# Reading a Minibinder Surface on Proteasome Assembly Chaperone 2

The target is proteasome assembly chaperone 2 from Apocrita.

Target sequence: MIKLTQDIDLENYTLILPSVAVGNVGQLSVDLLISNLNLPKVGQIFSTSFIPVVGANAYHEHSNELITAIDIYAGIKERIVVIQIRSPYVGELLEFFNEITQFVTERKIAKVIF

Starting minibinder: SIELDAKKNPEHLQYVLIALYIAEQLDSKEAKELIKAMIKEVEKKGKDYGELLKALKAILKEVEERENN

Predicted complex (target, then binder):
Amino acid sequence: MIKLTQDIDLENYTLILPSVAVGNVGQLSVDLLISNLNLPKVGQIFSTSFIPVVGANAYHEHSNELITAIDIYAGIKERIVVIQIRSPYVGELLEFFNEITQFVTERKIAKVIF
Amino acid sequence: SIELDAKKNPEHLQYVLIALYIAEQLDSKEAKELIKAMIKEVEKKGKDYGELLKALKAILKEVEERENN
């Protein structure tokens, strides 16, 4: 279940999607992007395919936002939407992939970068 | 990095996601064989799948390079 917590129009945005596997390189690259561009959190993904996580927001020390296993960040100036995955998967990923594909189609995302 | 034009062919995203999962989760020998099988199926589909085919071949190349290291 993909839930946006901000009323944002993502049409023609570029989606940046890291590896769904637990790996330091993909997660670190996305962490640096979110931090350097100061991207706000705009939603999260609830998926039984990943271990649940809740924690304090490490990107923005002034933020009261919590982090979860899968968070969504967006930059309006940059026209990017970034998905960060912070926990290992524990189940079948086909449902998660279907959710991502449906999100891209419904929100009219223009491009996906992996 | 791998890029897909999602406005033209949003359905192709699923193939790339599956191929990336295979590349990262399976040992290089299994991943190579499955991604090659995916490429063969996509080649049957014609010219409109050129961007997808290019993406899958890039993923295969990464798996092959990993196997040789």
């Amino acid at each position: 279940m993909i839930k946006l917590t901000q009323d944002i129009d993502l049409e023609n945005y570029t989606l940046i999607l890291p590896s769904v596997a637990v790996g330091n390189v993909g997660q670190l690259s996305v962490d640096l992007l979110i931090s350097n561009l100061n991207l706000p959190k705009v939603g999260q993904i609830f998926s039984t395919s990943f271990i649940p996580v809740v924690g304090a927001n490490a990107y923005h020390e002034h933020s009261n936002e919590l982090i979860t296993a899968i968070d969504i960040y967006a930059g309006i100036k940059e026209r990017i939407v970034v998905i960060q995955i912070r926990s290992p998967y524990v189940g079948e990923l086909l449902e998660f992939f279907n959710e991502i594909t449906q999100f891209v189609t419904e929100r009219k995302i223009a491009k996906v970068i992996f | 990095s791998i890029e897909l034009d999602a406005k033209k062919n949003p359905e192709h995203l699923q193939y790339v996601l599956i191929a990336l999962y295979i590349a990262e989760q399976l040992d290089s020998k299994e991943a190579k064989e499955l991604i090659k099988a995916m490429i063969k199926e996509v080649e049957k589909k014609g010219k409109d799948y050129g961007e997808l085919l290019k993406a899958l071949k890039a993923i295969l190349k990464e798996v092959e390079e990993r196997e040789n290291n």

The structures and binding outcomes described here are all computed, not measured, and whether any of these designs really binds is unknown.

## Y21W + E24D

What happens when an aromatic residue grows and an acidic one shrinks? Both mutations sit on the binder's helix 1. In the parent, Y21 packs against the target's Y89, L93 and F97, while E24 hydrogen-bonds to S19 and rests on A21.

Result: predicted affinity is higher, and this variant becomes the new parent. W21 now reaches E92 and L94 as well as the three residues Y21 touched. D24 keeps A21 but hydrogen-bonds to Y89 instead of S19, and the binder's P10 gains contact with T105. The larger aromatic surface of W21 plausibly helps, though the two mutations are not separated.

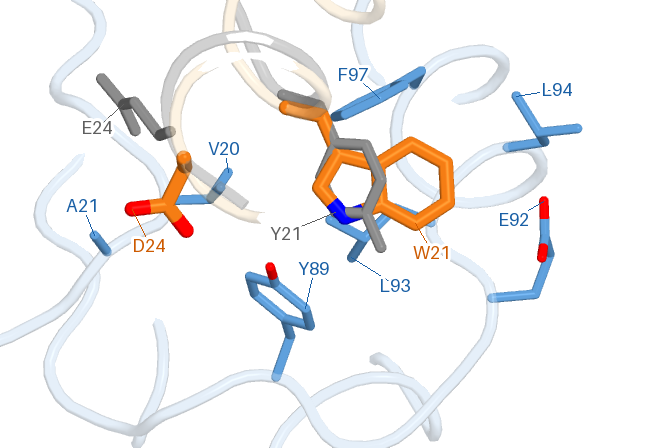
Close-up of Y21W + E24D, with the old side chains gray, the new ones orange and target residues including Y89, L93 and F97 blue. In every panel, a dashed line is a polar contact in that particular model; only those that persist from model to model count as bonds in the text.

## D24P

Can helix 1 take a proline at position 24? The parent's D24 packs on the target's A21 and hydrogen-bonds to Y89.

Result: predicted binding is reduced, so the parent stays. P24 makes no lasting contact with the target. Nearby, W21 picks up V20 and I85 but loses L94, and P10 loses T105. Proline has no side-chain group for hydrogen bonding and fits poorly within a helix, which probably explains the drop.

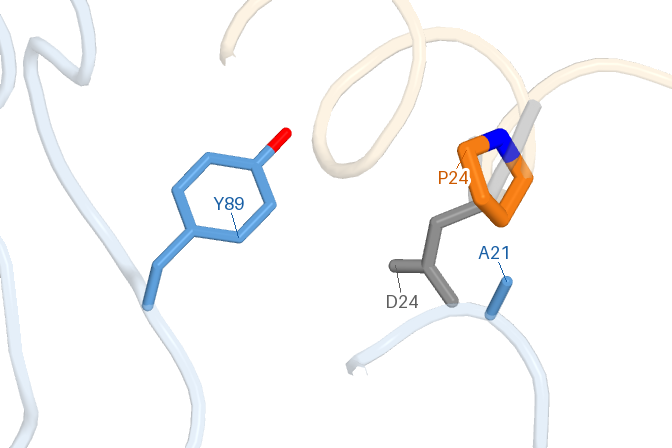
Close-up of D24P with the target's A21 and Y89.

## E11N + L17F

Does a bigger ring at position 17 of helix 1 help? The parent's L17 packs on the target's F97 and F114. E11, also on helix 1, only brushes T101, and here it becomes N.

Result: this variant is disfavored by the calculation, and the parent is kept. F17 actually touches more of the target: L17, I100, F97 and F114. N11 has no stable contact. D24 gains V20, but P10 loses T105, L13 loses I100 and I18 loses F97. The bulk of F17 may disturb its neighbors, although E11N could share the blame.

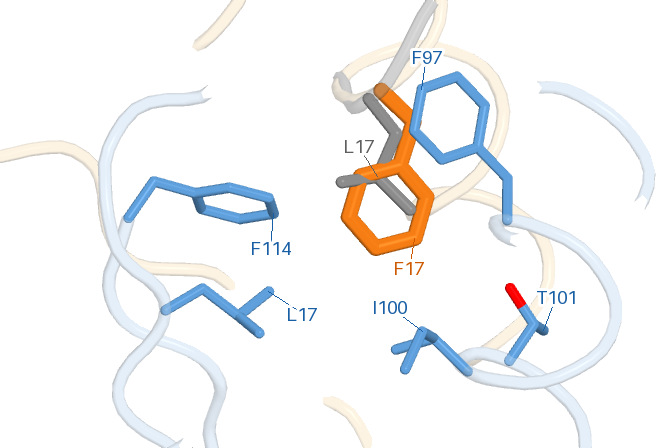
Close-up of L17F with the target's L17, F97, I100, T101 and F114.

## D24L

If proline is one test of position 24, what does a greasy side chain do there? The parent's D24 still packs on the target's A21 and hydrogen-bonds to Y89.

Result: predicted affinity is far lower, and the parent does not change. The model finds no dependable placement for this variant, so there are no new contacts to interpret. Leucine's side chain cannot hydrogen-bond, and losing that polar link is a likely part of the problem.

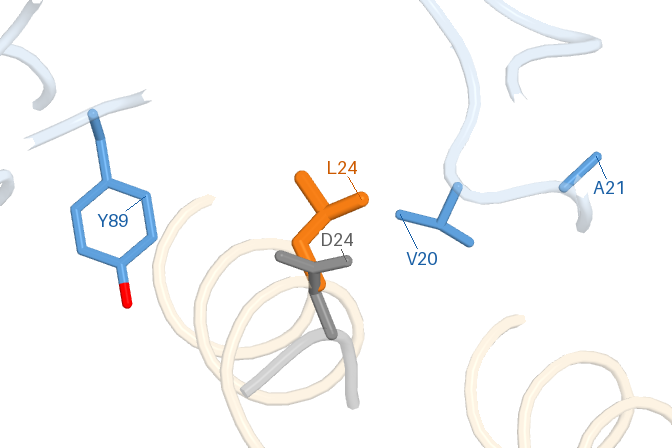
Close-up of D24L with the target's V20, A21 and Y89.

## L4A + A6S

How much does the binder's first strand depend on its side chains? L4 packs on the target's F114 and shares a backbone-backbone hydrogen bond with V112. A6, in the loop that follows, makes a backbone-backbone hydrogen bond with A110.

Result: the calculation strongly disfavors the pair, leaving the parent in place. No trustworthy bound arrangement emerges. Alanine is much smaller than leucine and may leave F114 poorly covered, but A6S changes at the same time, so the loss cannot be assigned.

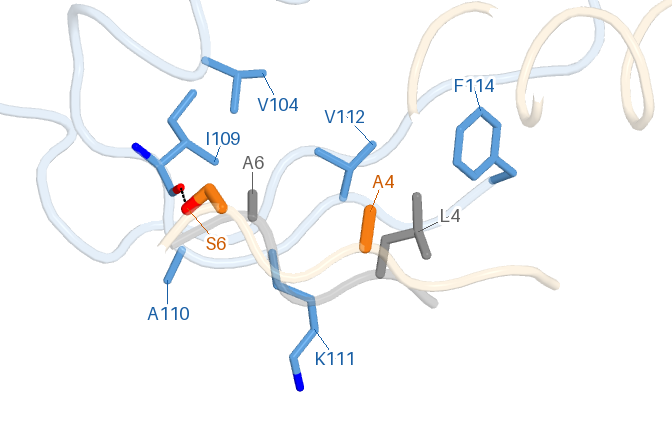
Close-up of L4A + A6S with target residues including A110, V112 and F114.

## I2E + I18M + D24I

What if three positions change character together? On strand 1, I2 packs on the target's F114 and pairs with it through a backbone-backbone hydrogen bond. On helix 1, I18 packs on L94 and F97, and D24 packs on A21 and hydrogen-bonds to Y89.

Result: predicted binding is greatly reduced, and the parent remains. The model gives no reliable interface to inspect. Putting a charge where I2 meets F114 is one plausible cause. The swap at position 24 from acidic to greasy is another, and the variant does not separate them.

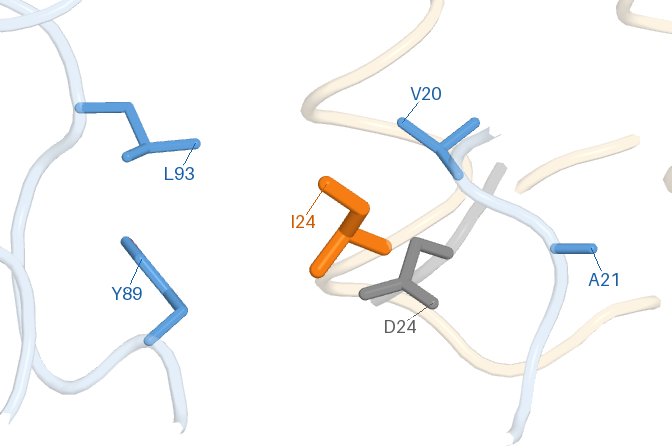
Close-up of D24I with the target's V20, A21, Y89 and L93.

## L17M

Would a longer, unbranched side chain suit position 17? The parent's L17 packs on the target's F97 and F114.

Result: predicted affinity is higher, and M17 is carried into the new parent. M17 packs on the target's L17, F97 and I100, giving up F114. L13 also loses I100 and T101. The contact changes are mixed, but methionine's flexibility may let it settle where a rigid phenylalanine is less welcome.

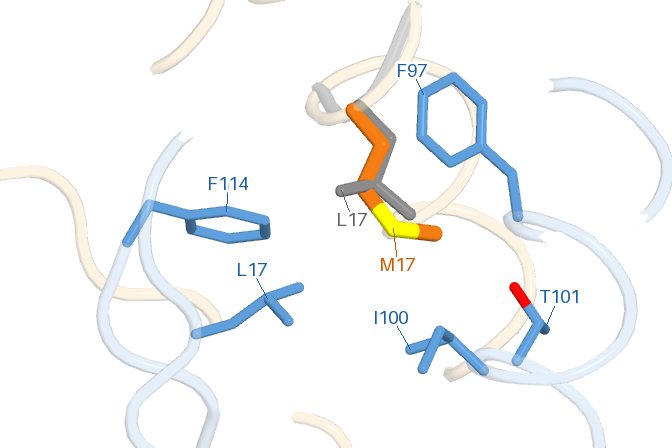
Close-up of L17M with the target's L17, F97, I100, T101 and F114.

## I2T

Threonine is branched like isoleucine, but more polar. Is that close enough at position 2? The parent's I2 packs on the target's F114 and forms a backbone-backbone hydrogen bond with it.

Result: a large fall in predicted affinity, with the parent unchanged. The model no longer settles on a believable pose. As this is the only mutation, the fall belongs to it. Threonine's smaller, more polar side chain is probably a poor partner for F114.

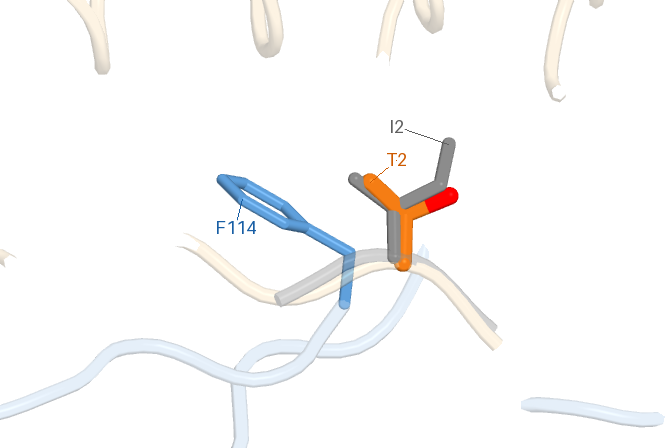
Close-up of I2T with the target's F114.

## L4I + L13K

One mutation is gentle and one is drastic: what do they do together? L4, on strand 1, packs on the target's F114 and has a backbone-backbone hydrogen bond with V112. L13, on helix 1, packs on V104, V112 and F114.

Result: this combination is heavily disfavored by the calculation, and the parent holds. No usable pose is available for comparison. A positive charge at position 13, facing a greasy patch, is the likelier culprit, yet L4I is not cleared.

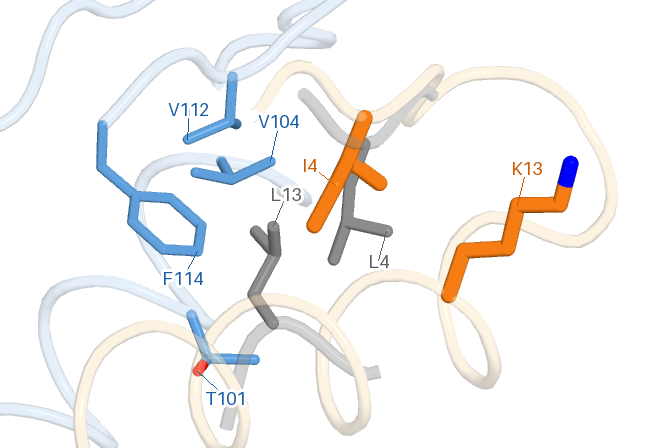
Close-up of L4I + L13K with the target's T101, V104, V112 and F114.

## K7M + D24E

Can the loop lose a charge while helix 1 regains its longer acid? The parent's K7 hydrogen-bonds to the target's N12 and packs on A110. D24 packs on A21 and hydrogen-bonds to Y89.

Result: predicted binding is far weaker, so neither mutation is kept. M7 still packs on A110, but the link to N12 is gone. E24 hydrogen-bonds to S19 rather than Y89 and no longer packs on A21. M17 gains F114, while P10 loses T105. Lost polar contacts may contribute, but they hardly account for so large a fall.

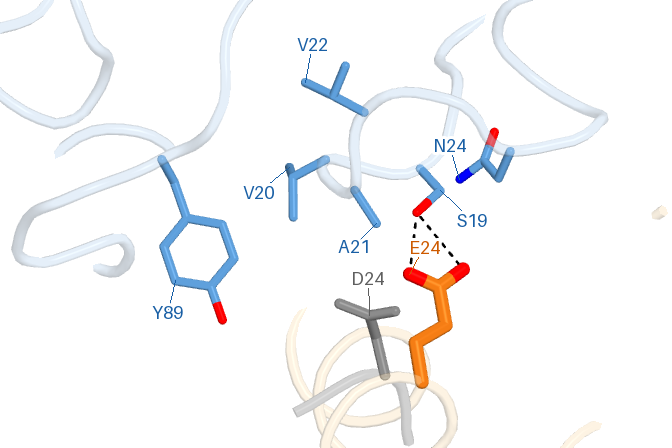
Close-up of D24E with target residues including S19, A21 and Y89.

## L13V

What does trimming the side chain at position 13 do? The parent's L13, on helix 1, packs on the target's V104, V112 and F114.

Result: the calculation favors this variant, which becomes the new parent. V13 keeps V112 and F114 but loses V104. Elsewhere, E3 stops packing on K111 and Q25 stops packing on Y89. Contacts alone do not explain the gain; a smaller side chain that is still hydrophobic may simply fit better here.

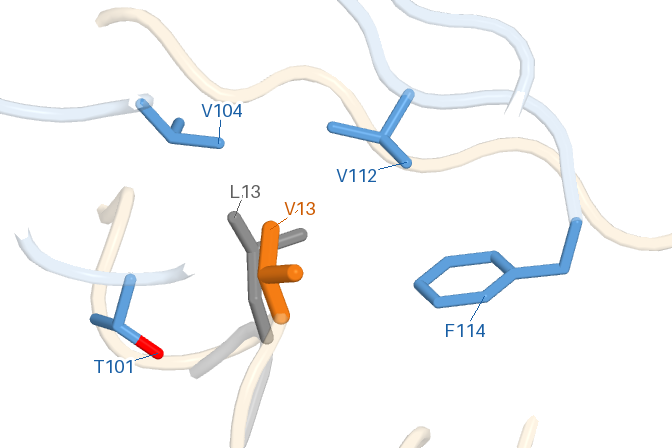
Close-up of L13V with the target's T101, V104, V112 and F114.

## L4F + Q14F + W21D

Two aromatics arrive and one leaves: how does the balance fall? L4 packs on the target's F114 and pairs with V112 through the backbone. On helix 1, Q14 hydrogen-bonds to N98, and W21 packs on Y89, E92, L93, L94 and F97.

Result: predicted affinity is higher, and all three mutations enter the new parent. F4 keeps the backbone pairing but not the packing on F114. F14 packs on F97, N98 and T101, while D21 retains only F97. V13 gains T101 and V104, and M17 gains F114 but loses the target's L17. I18 loses L94, and D24 loses its hydrogen bond to Y89. The aromatic F14 beside F97 is a plausible source of the gain; nothing in the contacts explains why W21D is tolerated.

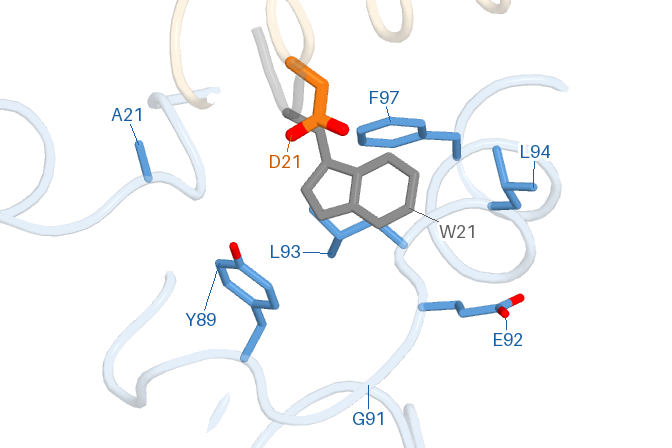
Close-up of W21D with target residues including Y89, E92, L93, L94 and F97.

## Q25R

Does a positive charge improve the far end of helix 1? The parent's Q25 hydrogen-bonds to the target's Y89.

Result: predicted binding is essentially unchanged, and the parent stays. R25 keeps the hydrogen bond and also packs on Y89. The longer side chain finds extra contact, but it seems to add little.

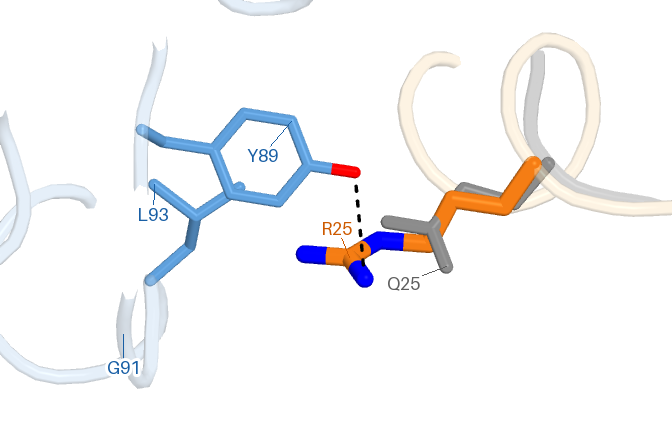
Close-up of Q25R with the target's Y89, G91 and L93.

## I2M + F4W + P10Q

How tightly specified are the strand and the start of helix 1? I2 packs on the target's F114 and pairs with its backbone, F4 pairs with V112 through the backbone, and P10 packs on T105.

Result: predicted affinity drops sharply, and the parent is retained. The computed complex offers no pose worth reading. Both strand replacements are hydrophobic, so greasiness alone is apparently not enough; shape may matter, but the three mutations cannot be told apart.

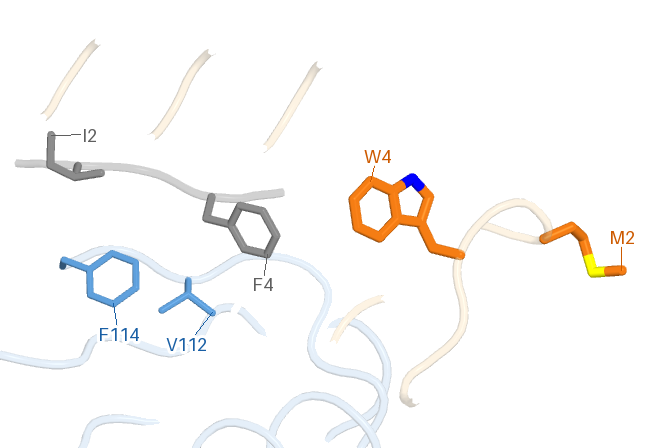
Close-up of I2M + F4W, the variant laid onto the earlier design's pose, with the target's V112 and F114.

## Q25R + E43K

What if the arginine at position 25 is joined by a charge reversal on helix 2? Q25 hydrogen-bonds to the target's Y89, whereas E43 has no stable contact with the target.

Result: the calculation sees practically no difference, and the parent stands. R25 packs on Y89 without the hydrogen bond, and K43 remains clear of the target. Being away from the interface probably explains why the reversal at 43 matters so little.

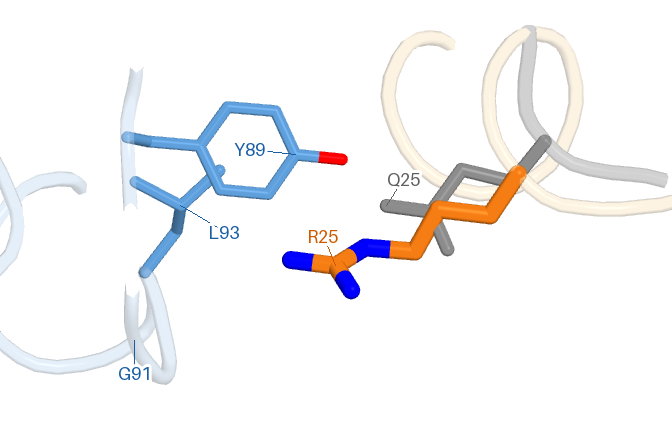
Close-up of Q25R with the target's Y89, G91 and L93.

## F4Y + V13F + F14N

Can the aromatic residues be rearranged? F4 pairs with the target's V112 through the backbone. On helix 1, V13 packs on T101, V104 and V112, and F14 packs on F97, N98 and T101.

Result: predicted binding is much worse, and the parent is unchanged. No firm interface survives in the model. F14N replaces an aromatic with a small polar side chain, and V13F adds bulk; either could hurt, and their shares are unknown.

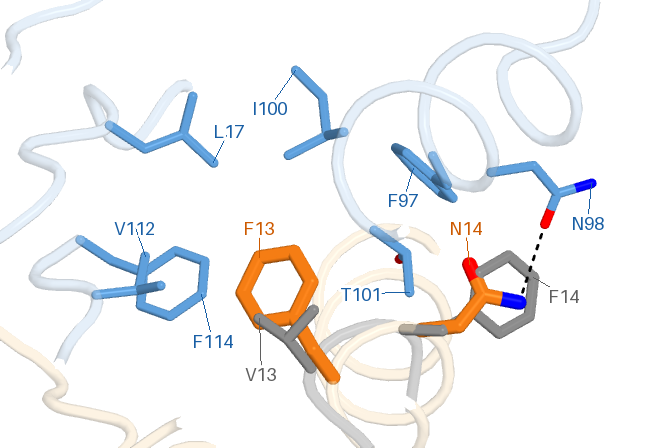
Close-up of V13F + F14N with target residues including F97, N98, T101 and V112.

## K54D

Does reversing a charge on helix 3 reach the interface? K54 makes no stable contact with the target.

Result: predicted affinity is about the same, so the parent is kept. D54 makes no stable contact either, and its distance from the target is the likely reason.

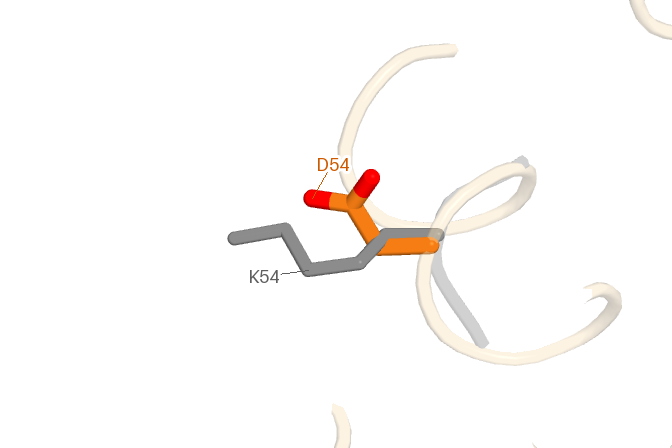
Close-up of K54D, with no target residue close enough to be drawn.

## The best design

The overall best is the parent established by L4F + Q14F + W21D, which also carries L13V, L17M and E24D. Its predicted affinity is far higher than that of the starting design.

Final sequence: SIEFDAKKNPEHVFYVMIALDIADQLDSKEAKELIKAMIKEVEKKGKDYGELLKALKAILKEVEERENN

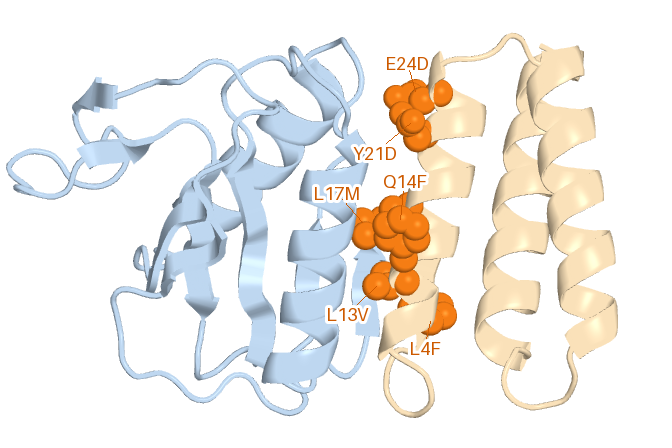
The whole final complex, with the target pale blue, the binder pale orange and the side chains that differ from the start shown as orange spheres.

## What this target wants from a binder

The predictions favor a binder that pairs its first strand with the target's edge and lays a mostly hydrophobic helix 1 beside it. Along the strand, positions 2 and 4 pair with F114 and V112 through the backbone, and A6 does the same with A110. Keep isoleucine at 2: threonine alone is very costly, and glutamate and methionine fail in combinations. At 4, leucine and phenylalanine both appear in favored designs; alanine, isoleucine, tryptophan and tyrosine appear only in failing combinations, so their individual effects remain open. E3 forms a salt bridge with K111, which is worth keeping though untested.

On helix 1, position 13 favors a compact hydrophobic such as valine, and position 17 favors methionine over leucine. Lysine at 13, and phenylalanine at either position, appear only in disfavored combinations. Phenylalanine at 14 looks promising against F97, N98 and T101, but it arrives with other mutations. V16 and L20 cover F114 and are never varied.

Position 24 favors aspartate, which hydrogen-bonds to S19 in the final model. Avoid proline and leucine there; glutamate is unresolved. Position 21 is less clear, since tyrosine, tryptophan and aspartate all occur in workable designs. Position 25 accepts glutamine or arginine, both meeting Y89. Charge changes at 43 and 54, away from the target, are predicted to matter little.